Interviewer: The target is chorismate mutase from Actinomycetes.

Target sequence: MFVPTSAIPTTTSSAANMVTTSTGPDEHIADLRDHINDIDTQLVDLWRQRAALSKEIGTTRVAAGGTRLVLSREREILQHFSTELGEDGTQLALLLLRAGRGKL

Starting nanobody, numbered sequentially: QVQLQESGGGLVQAGGSLRLSCAASGSTSSIVLVGWYRQAPGKLRELVAAIYSDGDIIYADSVKGRFTISRDNAKNTVYLQMNSLKAEDTAVYYCNAGSVKHGKLNEYWGQGTQVTVSS

Here is the predicted structure of the unmutated complex.
């Protein structure tokens, strides 16, 4: 629950507030914030799923005698995110790769 | 453009230590990872250790506890401290840097420095 009540007596919804015609921008902002919260939840879930898959790949590769292949994959991921999101993508990819390595 | 210069290799007795240096010059601010690799005669090149721009570090299992990678940002230099050296560590050691600029990853290699561990 973020600052959904960002502005003012936000949706405290007293009866008086319910009958006002103050709808519009505040309701739209609240709706947008609800959608962002849903997206944030999905991002966290995807982050956790990605980290778990990366860890499973790592253990599988070690069992098979792996490994320089790990850094070539990490470079591909850095390239992909950097291409799609620029410098922010590079930083995001570094965080995702660290999460996938697991032991810190 | 990034240029890498390795130094610090040589002959050392088993159980001894060496410190390798990889000095980077040129457009070094875009480097996101630096790795040490090694290649023994007749074998494939293998990763030894790497350090990322965020400070995270990885090691090959064969060197964990014996080798330490570190960085001096003021000198644009990455070090590999190699302790408790074994004959199996004999190889040419190469420095590698990954750099991201304008959304493209570029890879750079040094010329290599020989490490020979005698018994």
């Amino acid at each position: 629950m973020f600052v959904p009540t960002s502005a003012i007596p936000t949706t405290t919804s007293s009866a008086a507030n319910m009958v006002t015609t103050s709808t519009g921008p505040d309701e739209h902002i609240a709706d947008l914030r609800d959608h962002i919260n849903d997206i944030d939840t999905q991002l966290v879930d995807l982050w956790r799923q990605r980290a778990a898959l990366s860890k499973e790949i790592g253990t599988t590769r070690v069992a098979a005698g792996g490994t320089r292949l790990v850094l070539s994959r990490e470079r591909e991921i850095l390239q992909h995110f950097s291409t799609e999101l620029g410098e922010d993508g590079t930083q995001l990819a570094l965080l995702l790769l660290r999460a996938g390595r697991g032991k810190l | 453009q990034v240029q890498l210069q390795e130094s610090g290799g040589g002959l050392v007795q088993a159980g001894g230590s060496l410190r390798l240096s990889c000095a980077a010059s040129g457009s070094t601010s875009s480097i996101v990872l630096v790795g040490w690799y090694r290649q023994a005669p007749g074998k494939l090149r293998e990763l030894v250790a790497a350090i990322y721009s965020d400070g995270d570090i990885i090691y090959a299992d064969s060197v964990k506890g014996r080798f330490t990678i570190s960085r001096d940002n003021a000198k644009n230099t990455v070090y590999l401290q190699m302790n408790s050296l074994k004959a199996e560590d004999t190889a040419v050691y190469y420095c590698n840097a990954g750099s991201v600029k304008h959304g493209k990853l570029n890879e750079y290699w040094g010329q290599g420095t020989q490490v020979t561990v005698s018994s």

Designer: All structures and binding outcomes here are predictions, with no experimental affinity data behind them.

Interviewer: The first round is E107V, in the binder's CDR3, where the glutamate forms a salt bridge with the target's R75. Does it impair binding?

Designer: Yes, predicted binding is impaired, and no reliable pose emerges. Valine cannot pair with arginine's charge, which this starting interface may depend on.

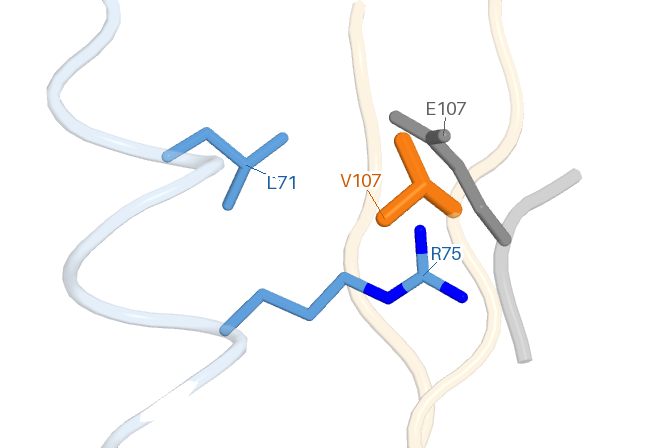
E107V near the target's L71 and R75, with the old side chain gray, the new one orange and target residues blue. These views use one predicted model apiece and draw its polar contacts as dashes; the discussion ignores those that don't recur across predictions.

Interviewer: Next is V32N/L105R. V32 in CDR1 grazes the target's L78, T90 and L94. L105 in CDR3 rests against its R75, L78 and Q79, with a backbone hydrogen bond to Q79. Should we expect improvement?

Designer: No, expect a decline, with the placement uncertain. Arginine may repel R75, or asparagine may suit the leucines poorly.

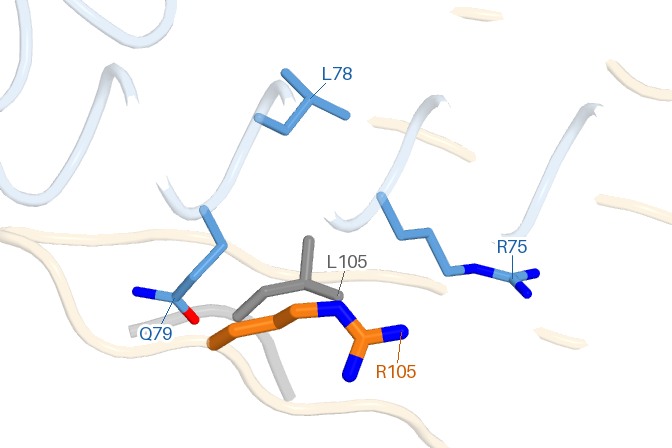
L105R overlaid on the template's pose, with the target's R75, L78 and Q79.

Interviewer: Is V32I/L33I/E107D a gain in affinity? V32 and E107 are as before, and L33 in CDR1 brushes the target's R75 and L78.

Designer: No, predicted affinity is about unchanged, so the template stays. I32 meets the target's L78 and T90, I33 meets L71, and D107 keeps the salt bridge. These conservative swaps probably preserve the essential chemistry.

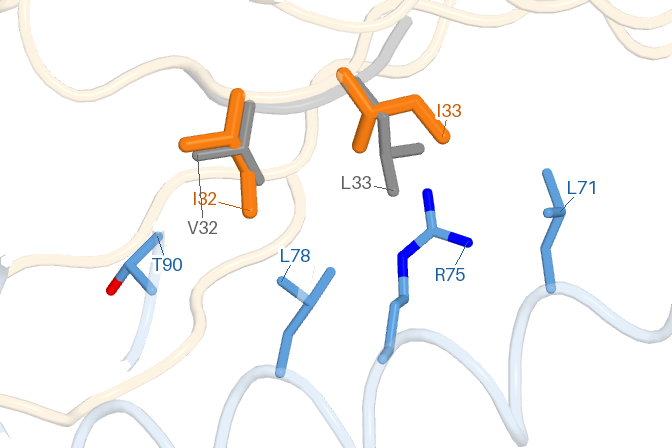
V32I/L33I with the target's L71, R75, L78 and T90.

Interviewer: N96 in CDR3 hydrogen-bonds to the target's R75. Does N96Q impair binding?

Designer: Yes, the modelled binding is worse, with no dependable pose. Glutamine offers the same amide on a longer arm, so reach may matter here.

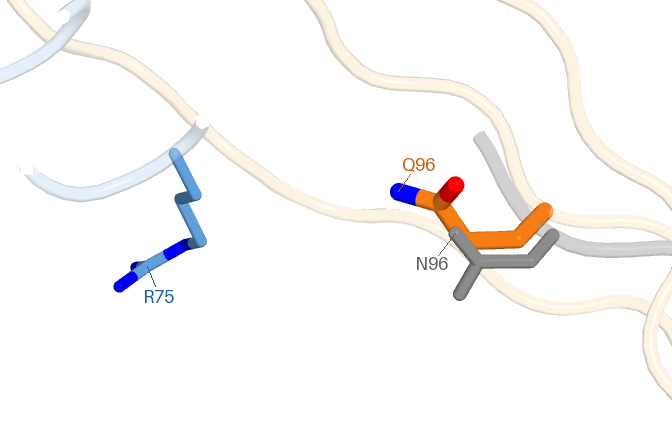
N96Q beside the target's R75.

Interviewer: In CDR2, A50 lightly touches the target's L71, and S53 its L94. Would A50L/S53W improve the binder?

Designer: No, expect weaker binding, and the complex is poorly defined. Both side chains grow, so either could crowd the interface.

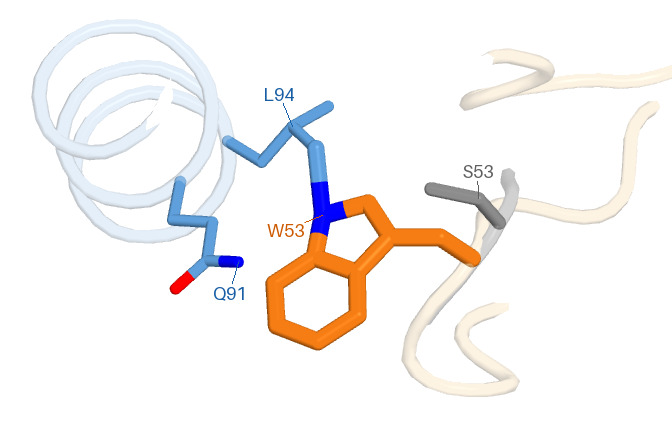
S53W near the target's Q91 and L94.

Interviewer: Also in CDR2, Y52 hydrogen-bonds to the target's E74 and R101 and leans on R101. D56 lies against its R98 and forms a salt bridge with R101. Does Y52K/D56Y gain affinity?

Designer: No, predicted affinity drops, without a convincing pose. Adding a positive charge and removing a negative one probably suits these arginines badly.

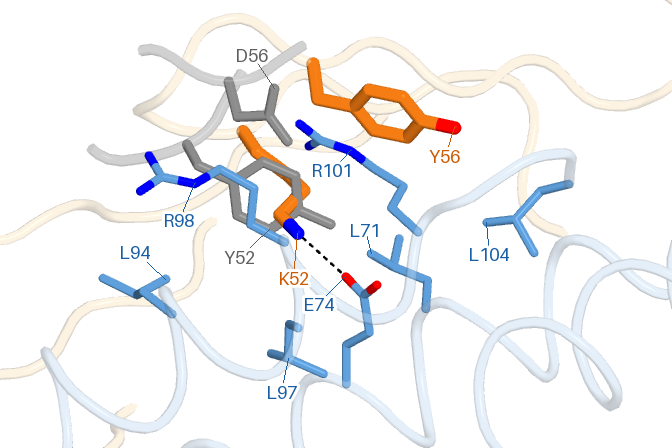
Y52K/D56Y with target residues including E74, R98 and R101.

Interviewer: G98 in the binder's CDR3 has no stable contact with the target. Does G98T impair binding?

Designer: No, it improves predicted binding and becomes the template. T98 settles against the target's R75, and the binder's V32 now engages L94. A side chain here probably fills empty space and may steady the loop.

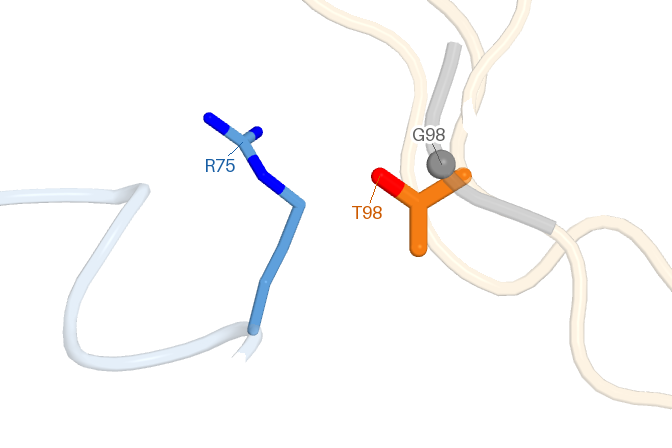
G98T beside the target's R75.

Interviewer: In this template, L33 contacts the target's L71, I58 in CDR2 its L69 and L104, and T98 its R75. Should L33I/I58V/T98S help?

Designer: Yes, improvement is expected, and all three carry forward. I33 shifts to the target's L78, V58 keeps the same partners, and S98 hydrogen-bonds to R75. The binder's Y52 also presses against E74. The new hydrogen bond may help, but no mutation can be credited alone.

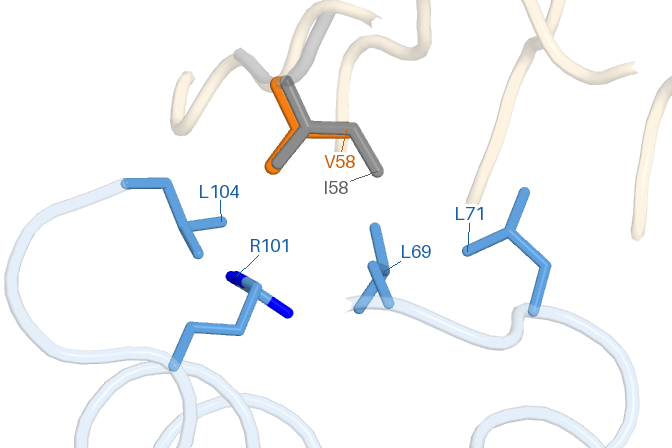
I58V with the target's L69, L71, R101 and L104.

Interviewer: D54 in CDR2 forms a salt bridge with the target's R98. Is D54Y a gain-of-affinity substitution?

Designer: No, it sharply reduces predicted affinity. Yet Y54 lies against the target's L94 and R98 and hydrogen-bonds to R101 and the L94 backbone, while the binder's D56 takes over the bridge. The contacts don't explain the loss; the ring may be too bulky.

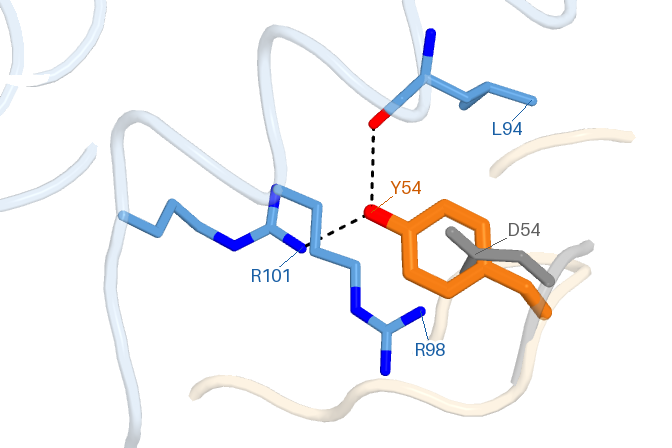
D54Y with the target's L94, R98 and R101.

Interviewer: D54N/V100L changes that same aspartate, plus a CDR3 valine touching the target's T90. Does it impair binding?

Designer: No, computed binding improves, giving a new template. L100 spans the target's L78, Q79, S82 and T90. The binder's N54 and Y52 touch L94, and D56 bridges to R98 as well as R101. Broader packing plausibly outweighs losing G103's backbone bond to Q79 and L105's contact with L78, though neither mutation is isolated.

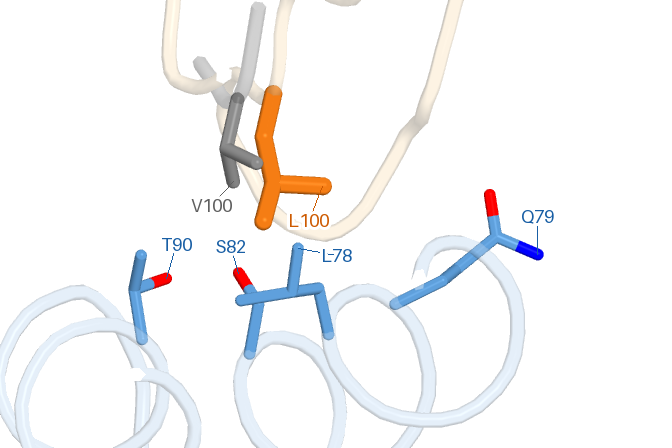
V100L with the target's L78, Q79, S82 and T90.

Interviewer: Should we expect more from I57T/S98T/E107V? I57 in CDR2 makes no lasting contact, while S98 hydrogen-bonds to the target's R75 and E107 pairs with its charge.

Designer: No, expect no meaningful change; the template stands. T57 stays clear, T98 keeps the hydrogen bond, and V107 still touches R75. Several hydrogen bonds elsewhere disappear or shift. E107V hurt the starting design, so the contacts gained since may make its salt bridge dispensable.

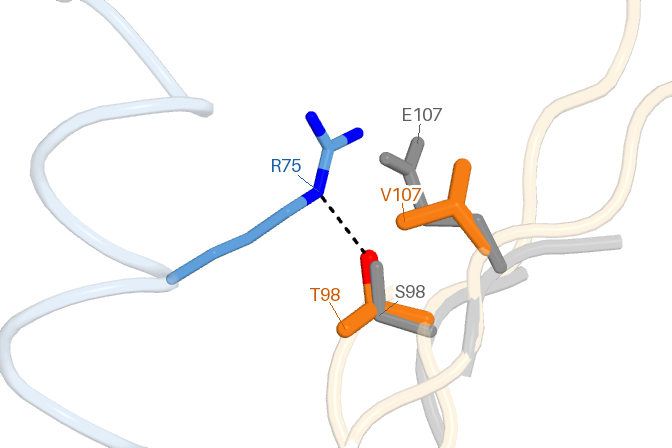
S98T/E107V around the target's R75.

Interviewer: L100 covers the target's L78, Q79, S82 and T90. Does L100F raise affinity?

Designer: No, predicted affinity falls. F100 keeps only S82, and the binder's N96 and S98 lose their hydrogen bonds to R75. The rigid ring probably fits poorly and displaces the loop.

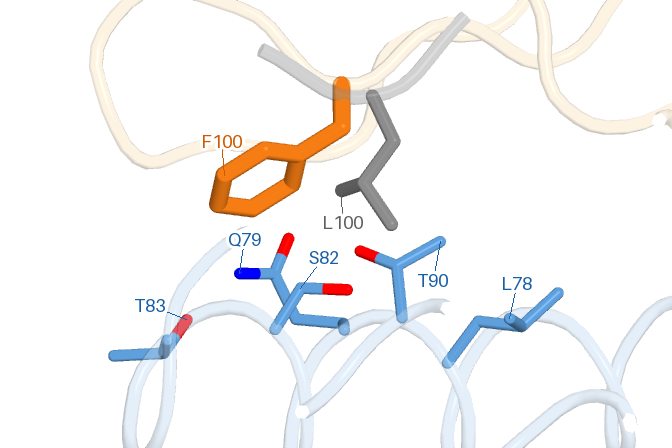
L100F with the target's L78, Q79, S82, T83 and T90.

Interviewer: N54 touches the target's L94, and G103 in CDR3 makes a backbone hydrogen bond to its T83. Does N54K/G103Q impair binding?

Designer: Yes, in the model it does. K54 reaches the target's Q91, L94 and L95, and Q103 its Q79, S82 and G86. But the binder's N96 and S98 no longer hydrogen-bond to R75, and Y52 leaves L94. The longer side chains may win peripheral contacts at the expense of central ones.

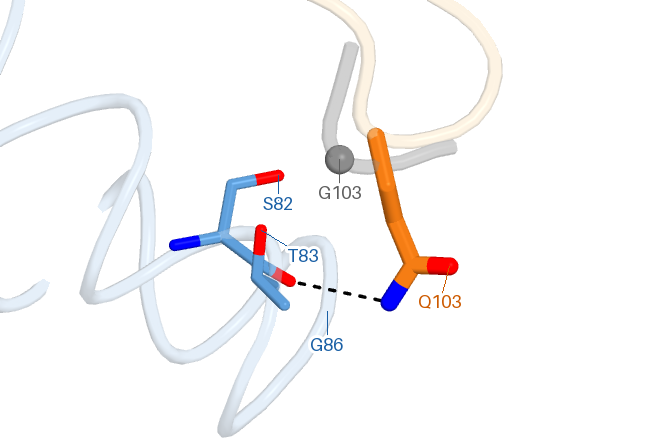
G103Q with the target's S82, T83 and G86.

Interviewer: Y52 now lies against the target's E74, L94 and R101, hydrogen-bonding to both charged residues. Would Y52A improve the binder?

Designer: No, expect a steep decline. Alanine merely skims L94, and the binder's N96 and S98 lose their bonds to R75. Tyrosine probably anchors CDR2, with a ring for packing and a hydroxyl for hydrogen bonding.

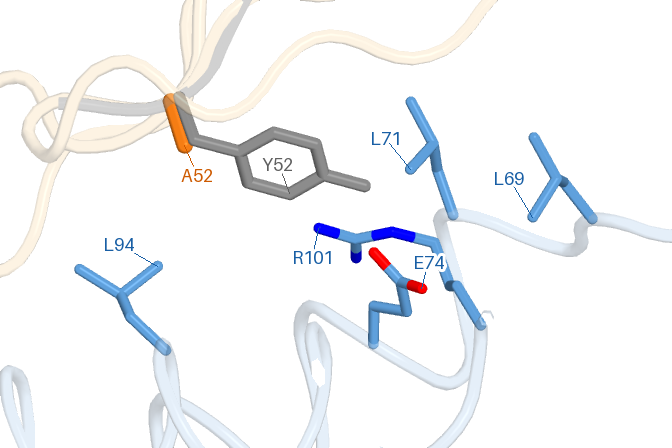
Y52A with the target's L69, L71, E74, L94 and R101.

Interviewer: N54D/S98G/L100V restores starting residues where the template touches the target's L94, its R75, and its patch from L78 to T90. Is that a gain?

Designer: No, predicted affinity is much lower. D54 reclaims the target's R98 from D56, G98 has no stable partner, and V100 keeps only T90. This suggests the three positions together matter greatly, and that L33I/I58V does little without them.

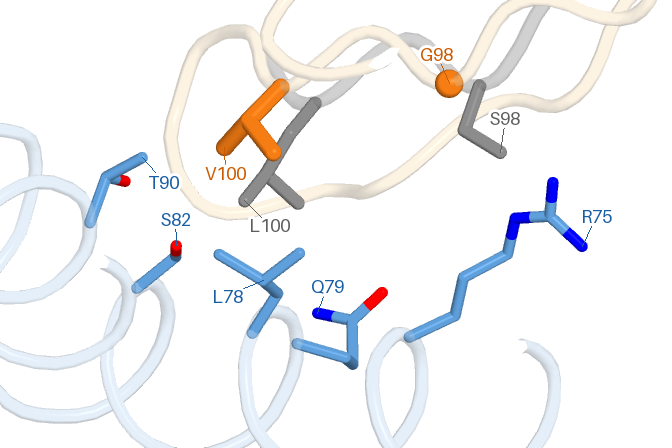
S98G/L100V with the target's R75, L78, Q79, S82 and T90.

Interviewer: Does S98W/L105S/E107Q impair binding? All three template residues contact the target's R75, and L105 also holds its Q79.

Designer: No, predicted binding is left about intact, and the template is kept. W98 covers the target's R75 and L78, while S105 and Q107 make only glancing contact. The binder's H102 adds a backbone bond to S82, though N96 loses its bond to R75. Tryptophan's broad face may compensate for the losses.

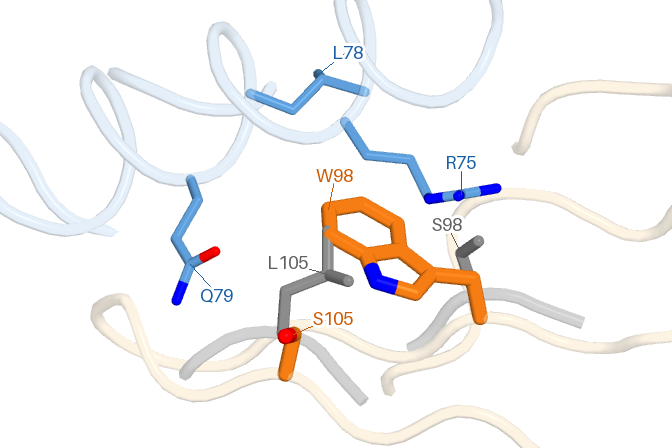
S98W/L105S with the target's R75, L78 and Q79.

Interviewer: L105 sits against the target's R75 and Q79, with its backbone bonded to Q79. Should L105I improve things?

Designer: No, expect no real change. I105 keeps those contacts, as might be expected of a similar hydrophobic residue. The binder's Y37, N96 and S98 lose their hydrogen bonds to R75, so losing these does not always bring a decline.

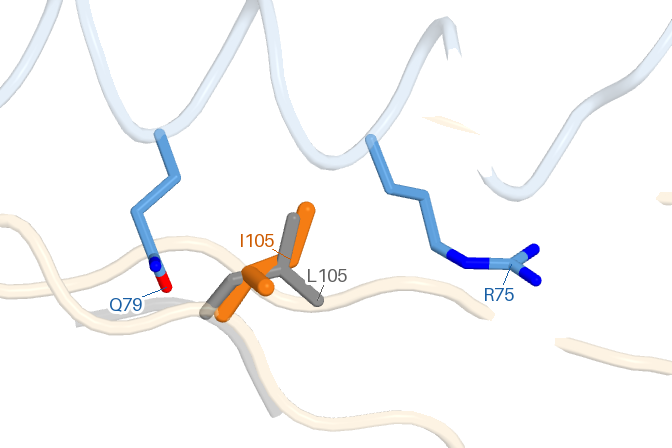
L105I with the target's R75 and Q79.

Interviewer: Which design comes out best overall?

Designer: The template from round ten, carrying L33I/D54N/I58V/G98S/V100L. It is predicted to bind far better than the start, with a confidently modelled interface.

Final sequence: QVQLQESGGGLVQAGGSLRLSCAASGSTSSIVIVGWYRQAPGKLRELVAAIYSNGDIVYADSVKGRFTISRDNAKNTVYLQMNSLKAEDTAVYYCNASSLKHGKLNEYWGQGTQVTVSS

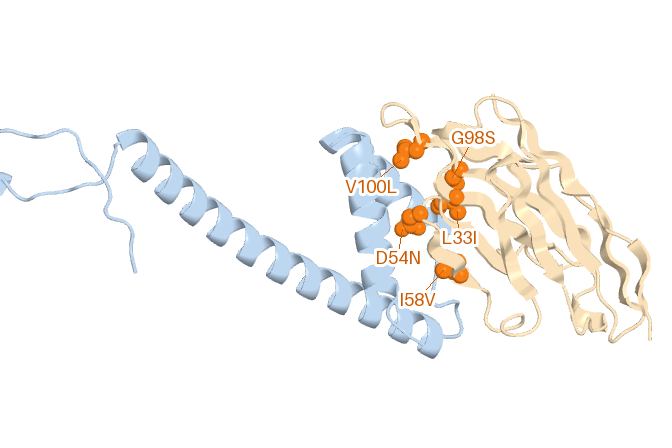
The final complex, with the target pale blue, the binder pale orange and side chains that differ from the start as orange spheres.

Interviewer: What does this target want from a binder?

Designer: The predictions favor surrounding the target's R75 with polar partners: the binder's framework Y37, N96, S98 and E107. Position 98 does better with a side chain than with glycine, while the charge at 107 seems negotiable once other contacts are in place.

At the target's E74, L94, R98 and R101, they favor tyrosine at binder position 52, compact asparagine at 54 and aspartate at 56. Hydrophobic residues complete the fit: L100 across the target's L78, Q79, S82 and T90, I33 on L78, framework L47 on L71, and V58 on L69. The backbone at binder positions 103 and 105 bonds to the target's T83 and Q79.

They argue against removing the binder's Y52, lengthening N96, or putting an aromatic ring at 54 or 100. Added positive charge near the target's arginines and extra bulk at binder positions 50 and 53 also look unfavorable, though those appear only in combined mutations.